# A nanobody against a RidA family protein

The target is a RidA family protein from Rhodospirillales.

Target sequence: MKMINHQPATVHKPFSAYALATEVQDATRWLHISGQVGADSDGNPVEGIEGQLEAIFFKLGEILKEAGMDRTNLVKITIFLTRAEDAGVMRKVRDRFMAGHLCASSLLIVAGLSSPNWLAEVEAVAAA

Starting nanobody, numbered sequentially rather than by an antibody scheme: QVQLVESGGGLVRTGGSLRLSCAASGSDLSNLVFKWYRQAPGLQREWIATIFITGYVDYASSVEGRFTGSRENEETVYLYLNNLEPEDTAVYYCEVVYFSSGESYWGQGTQVTVSS

Predicted starting complex, target first:
Amino acid sequence: MKMINHQPATVHKPFSAYALATEVQDATRWLHISGQVGADSDGNPVEGIEGQLEAIFFKLGEILKEAGMDRTNLVKITIFLTRAEDAGVMRKVRDRFMAGHLCASSLLIVAGLSSPNWLAEVEAVAAA
Amino acid sequence: QVQLVESGGGLVRTGGSLRLSCAASGSDLSNLVFKWYRQAPGLQREWIATIFITGYVDYASSVEGRFTGSRENEETVYLYLNNLEPEDTAVYYCEVVYFSSGESYWGQGTQVTVSS
Repeated sequence: MKMINHQPATVHKPFSAYALATEVQDATRWLHISGQVGADSDGNPVEGIEGQLEAIFFKLGEILKEAGMDRTNLVKITIFLTRAEDAGVMRKVRDRFMAGHLCASSLLIVAGLSSPNWLAEVEAVAAA
Repeated sequence: QVQLVESGGGLVRTGGSLRLSCAASGSDLSNLVFKWYRQAPGLQREWIATIFITGYVDYASSVEGRFTGSRENEETVYLYLNNLEPEDTAVYYCEVVYFSSGESYWGQGTQVTVSS
């Protein structure tokens, strides 16, 4: 499998550490990862946005590992936040997790998630 | 690349307390998530706690309220075992997981023995 990030000369560069497009060639497996919220193992909300984001990305890493993949297999992530002021913390935790891996990404500020206790949710697509 | 050493195990009476420690050494000791497990004789290894980079601790329901995890720094965590019962007798293991790669390393274990 080959993964190619595109940056047309006529399109502005990304505003943070993501790719404008991630092309996948010759993938034999695709993994669609359901949106993860900032819950601990008992389903209780982790306190605070940074803790919730760490739990989210840790679970993404665990799900990838279960499939025999890692963060370098990520093609697209979609990030939902309930508060715009949390975008900076999100970028910090995301970039710590990605450790230089760039993939397609969307960030949305939404009116709410499935409970007011959730400050963030992240879904993802991976390939191998 | 990363070596883990658990310590602080020993013999304690029912109702007693112990503090276990797990210290990482080696190269690239940033962004480590620590996990505690235990294994009693003849049983499978049981996850008991995860200590995240932020210091948040996620506990298994079997130990919640009795055990307390804490993070001293990027390389060292503790597990406080309180109100110990004979069924808590096990070898306690530390695992460290790199937040980004998911690569993990295990310690040798430390024996905890709880007498009646």

All structures and effects on binding described here are computed, not measured.

## CDR loops against the target helices

The first variant pairs I53→L in CDR2 with F99→L in CDR3, and it is predicted to bind far worse than the starting design. In the parent, binder I53 lies against target E54 and R96 and makes a backbone hydrogen bond to E54. Binder F99 nestles among target F57, F58, V93 and F97, flanked by E54 and R96. The variant cannot be placed reliably on the target, so its contacts are unknown, and the loss cannot be divided between the swaps. Neither is kept.

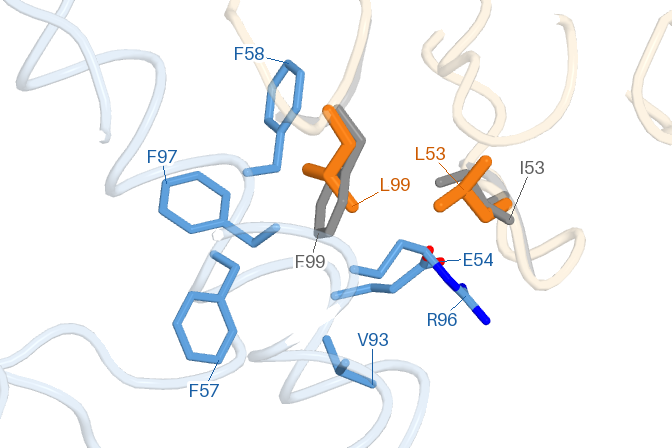
Binder swaps I53→L and F99→L near target E54, F57, F58, V93, R96 and F97, with old side chains in gray, new ones in orange and target residues in blue. Dashes in these pictures mark polar contacts in a single prediction; only those that persist from model to model count as bonds in the text.

Made alone, F99→L also gives a far poorer predicted binder, again with no dependable placement. This swap is therefore enough to upset the modelled complex. Leucine is hydrophobic, but it is smaller than phenylalanine and has no flat face, so it probably fits poorly among the target's aromatic rings. The starting design remains the parent.

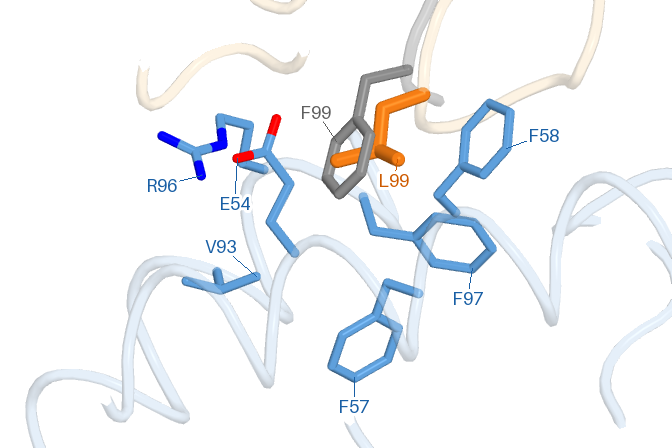
Binder swap F99→L among target E54, F57, F58, V93, R96 and F97.

## CDR2 beside the target loop

With Y59→L in CDR2, predicted affinity is about unchanged, and the swap is not adopted. Tyrosine and leucine alike only graze target S41 and D42. The position lies at the fringe of the interface, where the ring and hydroxyl seem to offer little that leucine cannot.

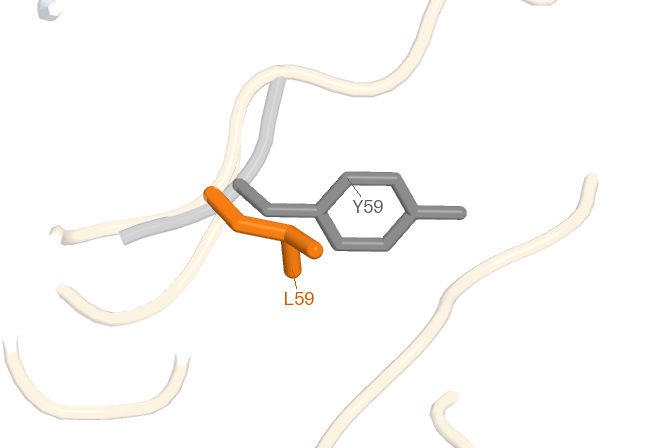
Binder swap Y59→L, with no target residue near enough to be drawn.

The Y56→H variant, also in CDR2, is predicted to bind better and becomes the parent. The tyrosine hydrogen-bonds to target D40 and rests against both D40 and V46, whereas the histidine retains only the V46 contact. The hydrogen bond from binder N31 to target R96 also disappears, as does the packing of binder I53 against target E54. A smaller ring may sit more comfortably beside this loop, but contacts that are only lost do not explain a gain.

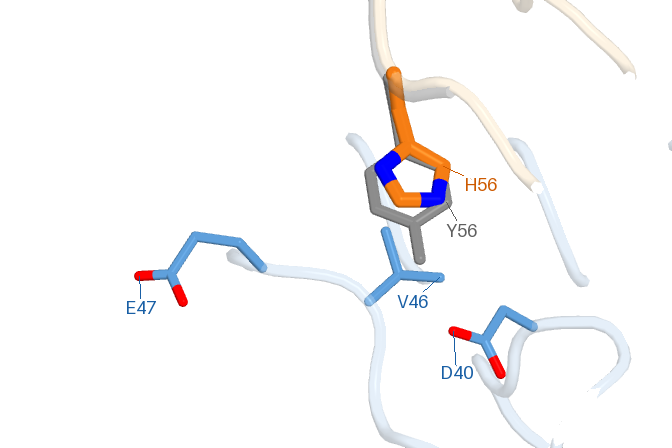
Binder swap Y56→H beside target D40, V46 and E47.

## Around target F58

Two CDR3 swaps, S101→W and G102→F, are together computed to be favorable, and both are carried forward. Binder G102 offers only a backbone hydrogen bond to target K65. The phenylalanine trades that bond for packing against target F58, G61, E62 and F97, reaching the same aromatic cluster that binder F99 occupies. Target G61 has no side chain, which plausibly leaves room for a ring to lie close to the helix.

Binder position 101 stays peripheral: serine brushes target D70 and R71, and tryptophan brushes only R71. Binder S100, meanwhile, loses its packing against R71. The contacts point toward F102 as the source of the gain, but this variant cannot separate the two swaps.

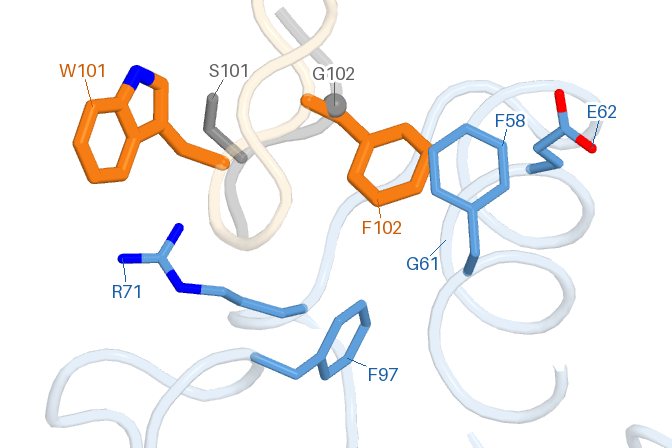
Binder swaps S101→W and G102→F with target F58, G61, E62, R71 and F97.

Predicted affinity decreases sharply when F52→S and Y59→R are combined in CDR2, so the parent stands. Binder F52 leans on target E54 and F58, while the short serine scarcely reaches E54. Binder R59 gains a backbone hydrogen bond to target S41, but packing is lost between binder T54 and target E54, and between binder S100 and target F97. Uncovering part of target F58 is a likely cost, although the arginine may contribute as well.

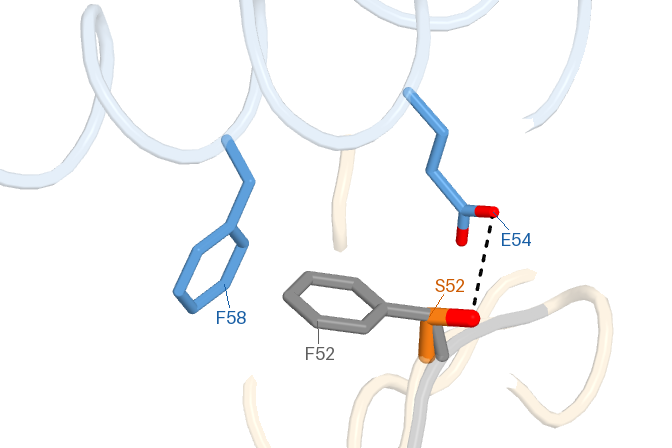
Binder swap F52→S facing target E54 and F58.

A variant with F52→I in CDR2 and F99→V in CDR3 is expected to be a much weaker binder and is set aside. In the parent, both rings touch target E54 and F58, and binder F99 extends into the rest of the hydrophobic patch. No trustworthy bound arrangement emerges for the variant. Smaller, β-branched side chains probably cannot fill the space the rings leave. The earlier leucine result casts suspicion on position 99, but the isoleucine's own effect is unknown.

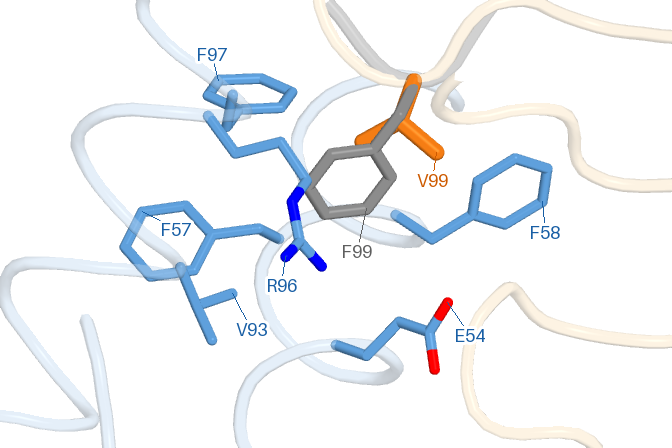
Binder swap F99→V, with the variant laid onto the parent's pose, among target E54, F57, F58, V93, R96 and F97.

The single CDR3 swap F102→N is computed to be strongly unfavorable, and the parent keeps its phenylalanine. Asparagine gives up the ring's packing against target F58, G61, E62 and F97, making only glancing contact with K65 and M69. Binder V97 also loses its hold on target F58. A small polar amide appears to be a poor partner for this largely nonpolar surface, and the ring may help seat neighboring parts of CDR3.

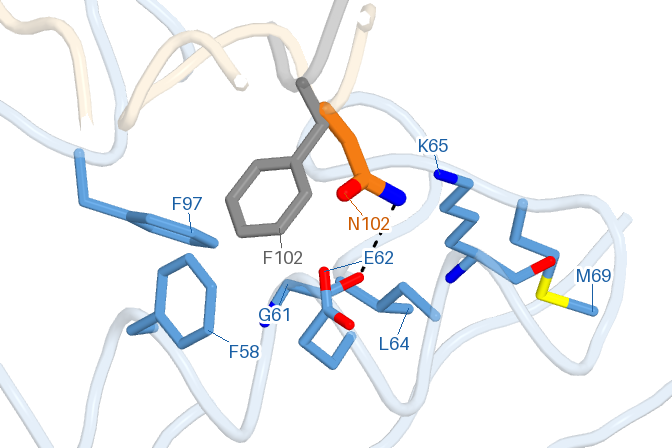
Binder swap F102→N with target F58, G61, E62, K65, M69 and F97.

## At target D40 and S41

The D58→G variant in CDR2 is predicted to bind far worse and is not retained. Binder D58 sits close to target D40, a pairing of negative charges that might look worth removing. Yet it also fits against target D40 and S41 and hydrogen-bonds to both the side chain and the backbone of S41. Glycine preserves only a faint contact with D40. The lost bonds probably outweigh any relief from repulsion, and glycine may also loosen the backbone.

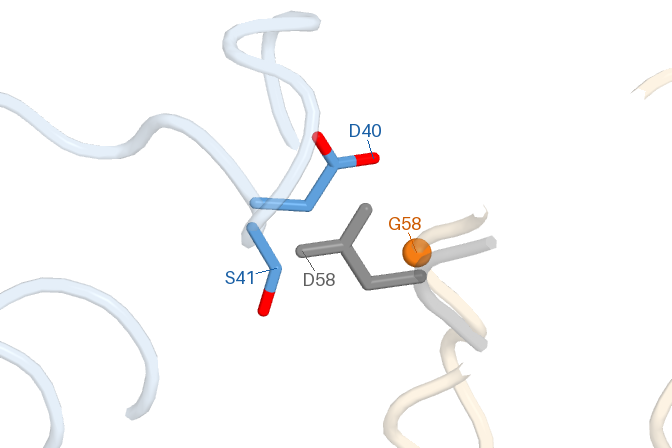
Binder swap D58→G next to target D40 and S41.

## CDR3 near target R96

Predicted affinity increases with Y98→H in CDR3, and this variant becomes the parent. Neither side chain makes lasting contact with the target. The change appears two residues along, where binder S100 exchanges its packing against target F97 for a hydrogen bond to the backbone of target R96. The benefit is presumably indirect, with histidine favoring a loop shape that lets the serine reach its partner.

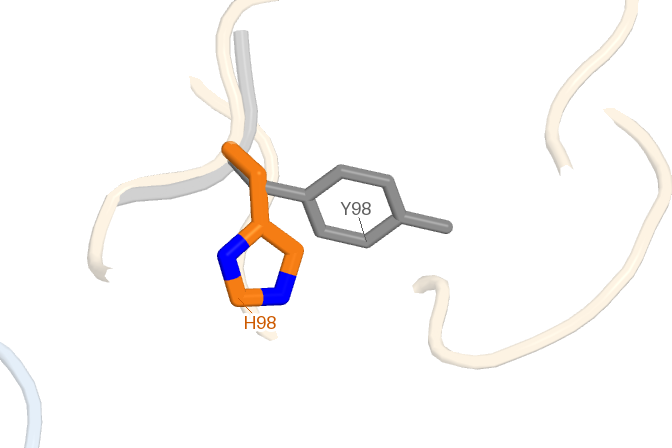
Binder swap Y98→H, with no target residue close enough to appear.

In the same loop, S100→Y yields a much poorer predicted binder, so the serine stays. The parent's small hydroxyl side chain bonds to the backbone of target R96, while the variant has no reliable position on the target. Tyrosine also carries a hydroxyl, but at the far end of a bulky ring. It probably cannot make the same bond without pushing CDR3 away.

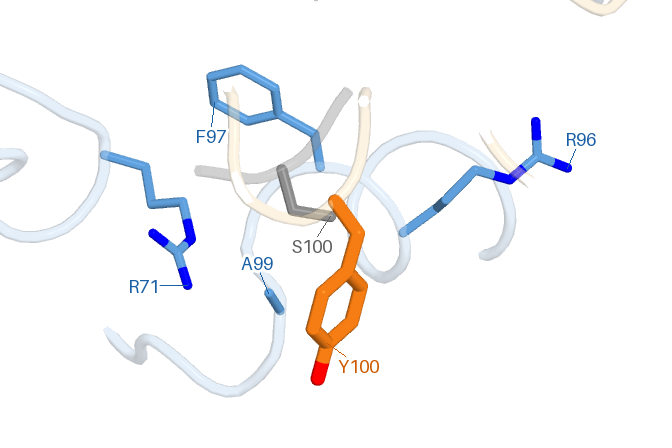
Binder swap S100→Y near target R71, R96, F97 and A99.

## The helical face and its rim

The F52→M variant in CDR2 is predicted to bind about as well as the parent and does not replace it. Methionine covers target E54 and F58, as the ring does. Elsewhere, binder K35 comes to rest against target F58, binder D58 approaches the like charge of target D42, and binder W47 loses its packing against target S41. Position 52 thus appears not to need aromaticity, since a long, flexible, nonpolar side chain can serve.

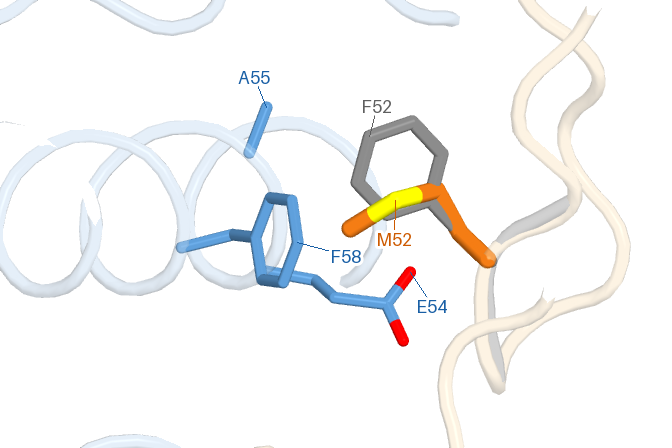
Binder swap F52→M against target E54, A55 and F58.

In CDR3, S104→P is computed to be unfavorable and is dropped. Both residues merely skim target K65, so the contacts do not account for the difference. Proline restricts the backbone and removes an amide hydrogen, either of which could disturb the shape of the loop.

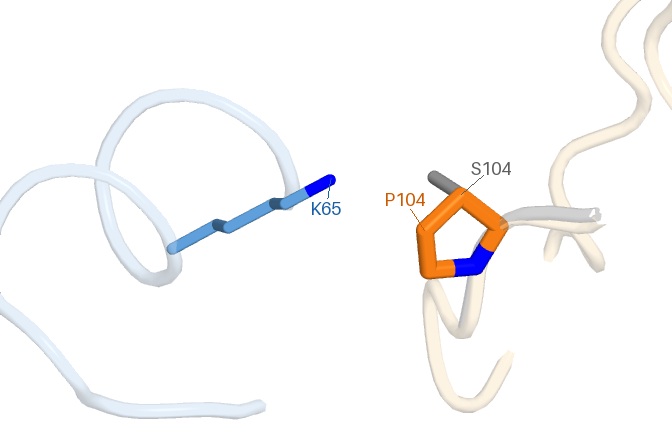
Binder swap S104→P near target K65.

With W101→Q in CDR3, the nanobody is expected to be a weaker binder, and the tryptophan is retained. Each side chain makes only slight contact with target R71, but the neighbors shift. Binder S100 loses its bond to the backbone of target R96 and settles back against target F97, while binder F102 picks up contact with target K65. The change at S100 reverses the one that accompanies Y98→H, which suggests that tryptophan also helps through loop geometry.

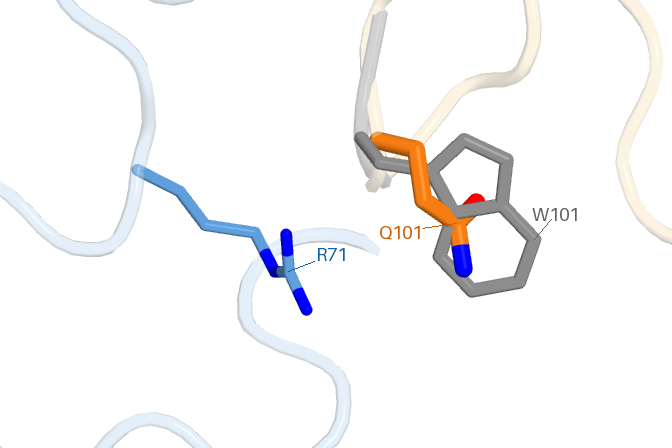
Binder swap W101→Q beside target R71.

Predicted affinity decreases steeply with F102→L in CDR3, leaving the parent in place. Leucine still meets target G61 and reaches D70, but it lets go of F58, E62 and F97. As with asparagine at this position, binder V97 no longer packs against target F58. Because polar and aliphatic replacements both fare badly, the size and flat shape of the ring seem to matter beyond hydrophobicity alone.

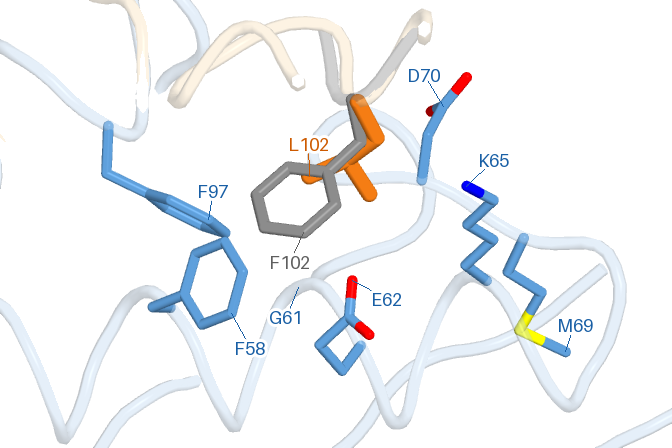
Binder swap F102→L with target F58, G61, E62, D70 and F97.

## The interface as a whole

The best design carries Y56→H, Y98→H, S101→W and G102→F. It is predicted to bind far better than the starting nanobody, and its interface is modelled with confidence.

Final sequence: QVQLVESGGGLVRTGGSLRLSCAASGSDLSNLVFKWYRQAPGLQREWIATIFITGHVDYASSVEGRFTGSRENEETVYLYLNNLEPEDTAVYYCEVVHFSWFESYWGQGTQVTVSS

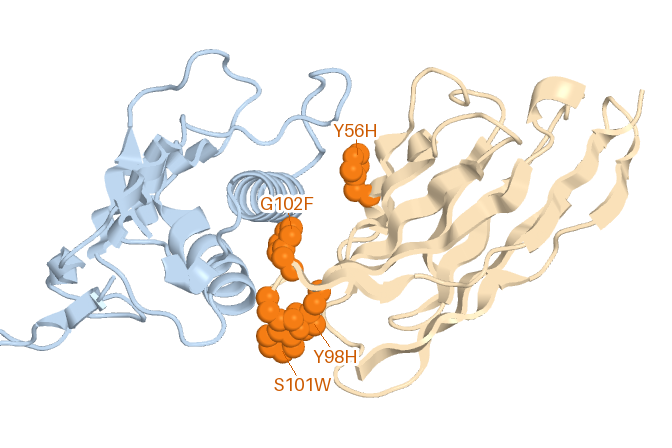
The whole final complex, with the target in pale blue, the binder in pale orange and the side chains that differ from the start as orange spheres.

The predictions favor a binder that covers the aromatic patch around target F58 and F97. Phenylalanine is preferred at binder positions 99 and 102, with binder V33, V97 and a sizable nonpolar residue at 52, either phenylalanine or methionine, also gathered around target F58.

Polar contacts border this core. The predictions favor aspartate at binder 58, bonded to target S41 despite the negative charge nearby, and serine at binder 100, bonded to the backbone of target R96. In the final model, binder I53 and T54 also hydrogen-bond to target E54, and binder K35 forms a salt bridge with target E62, though no variant tests these separately. Histidine is favored over tyrosine at binder 56 and 98, and tryptophan over glutamine at 101, the last two positions probably acting through the shape of CDR3.

The changes to avoid, by these predictions, are smaller nonaromatic residues at binder 99 or 102, a bulky ring at 100, glycine at 58, proline at 104, and serine at 52 combined with arginine at 59.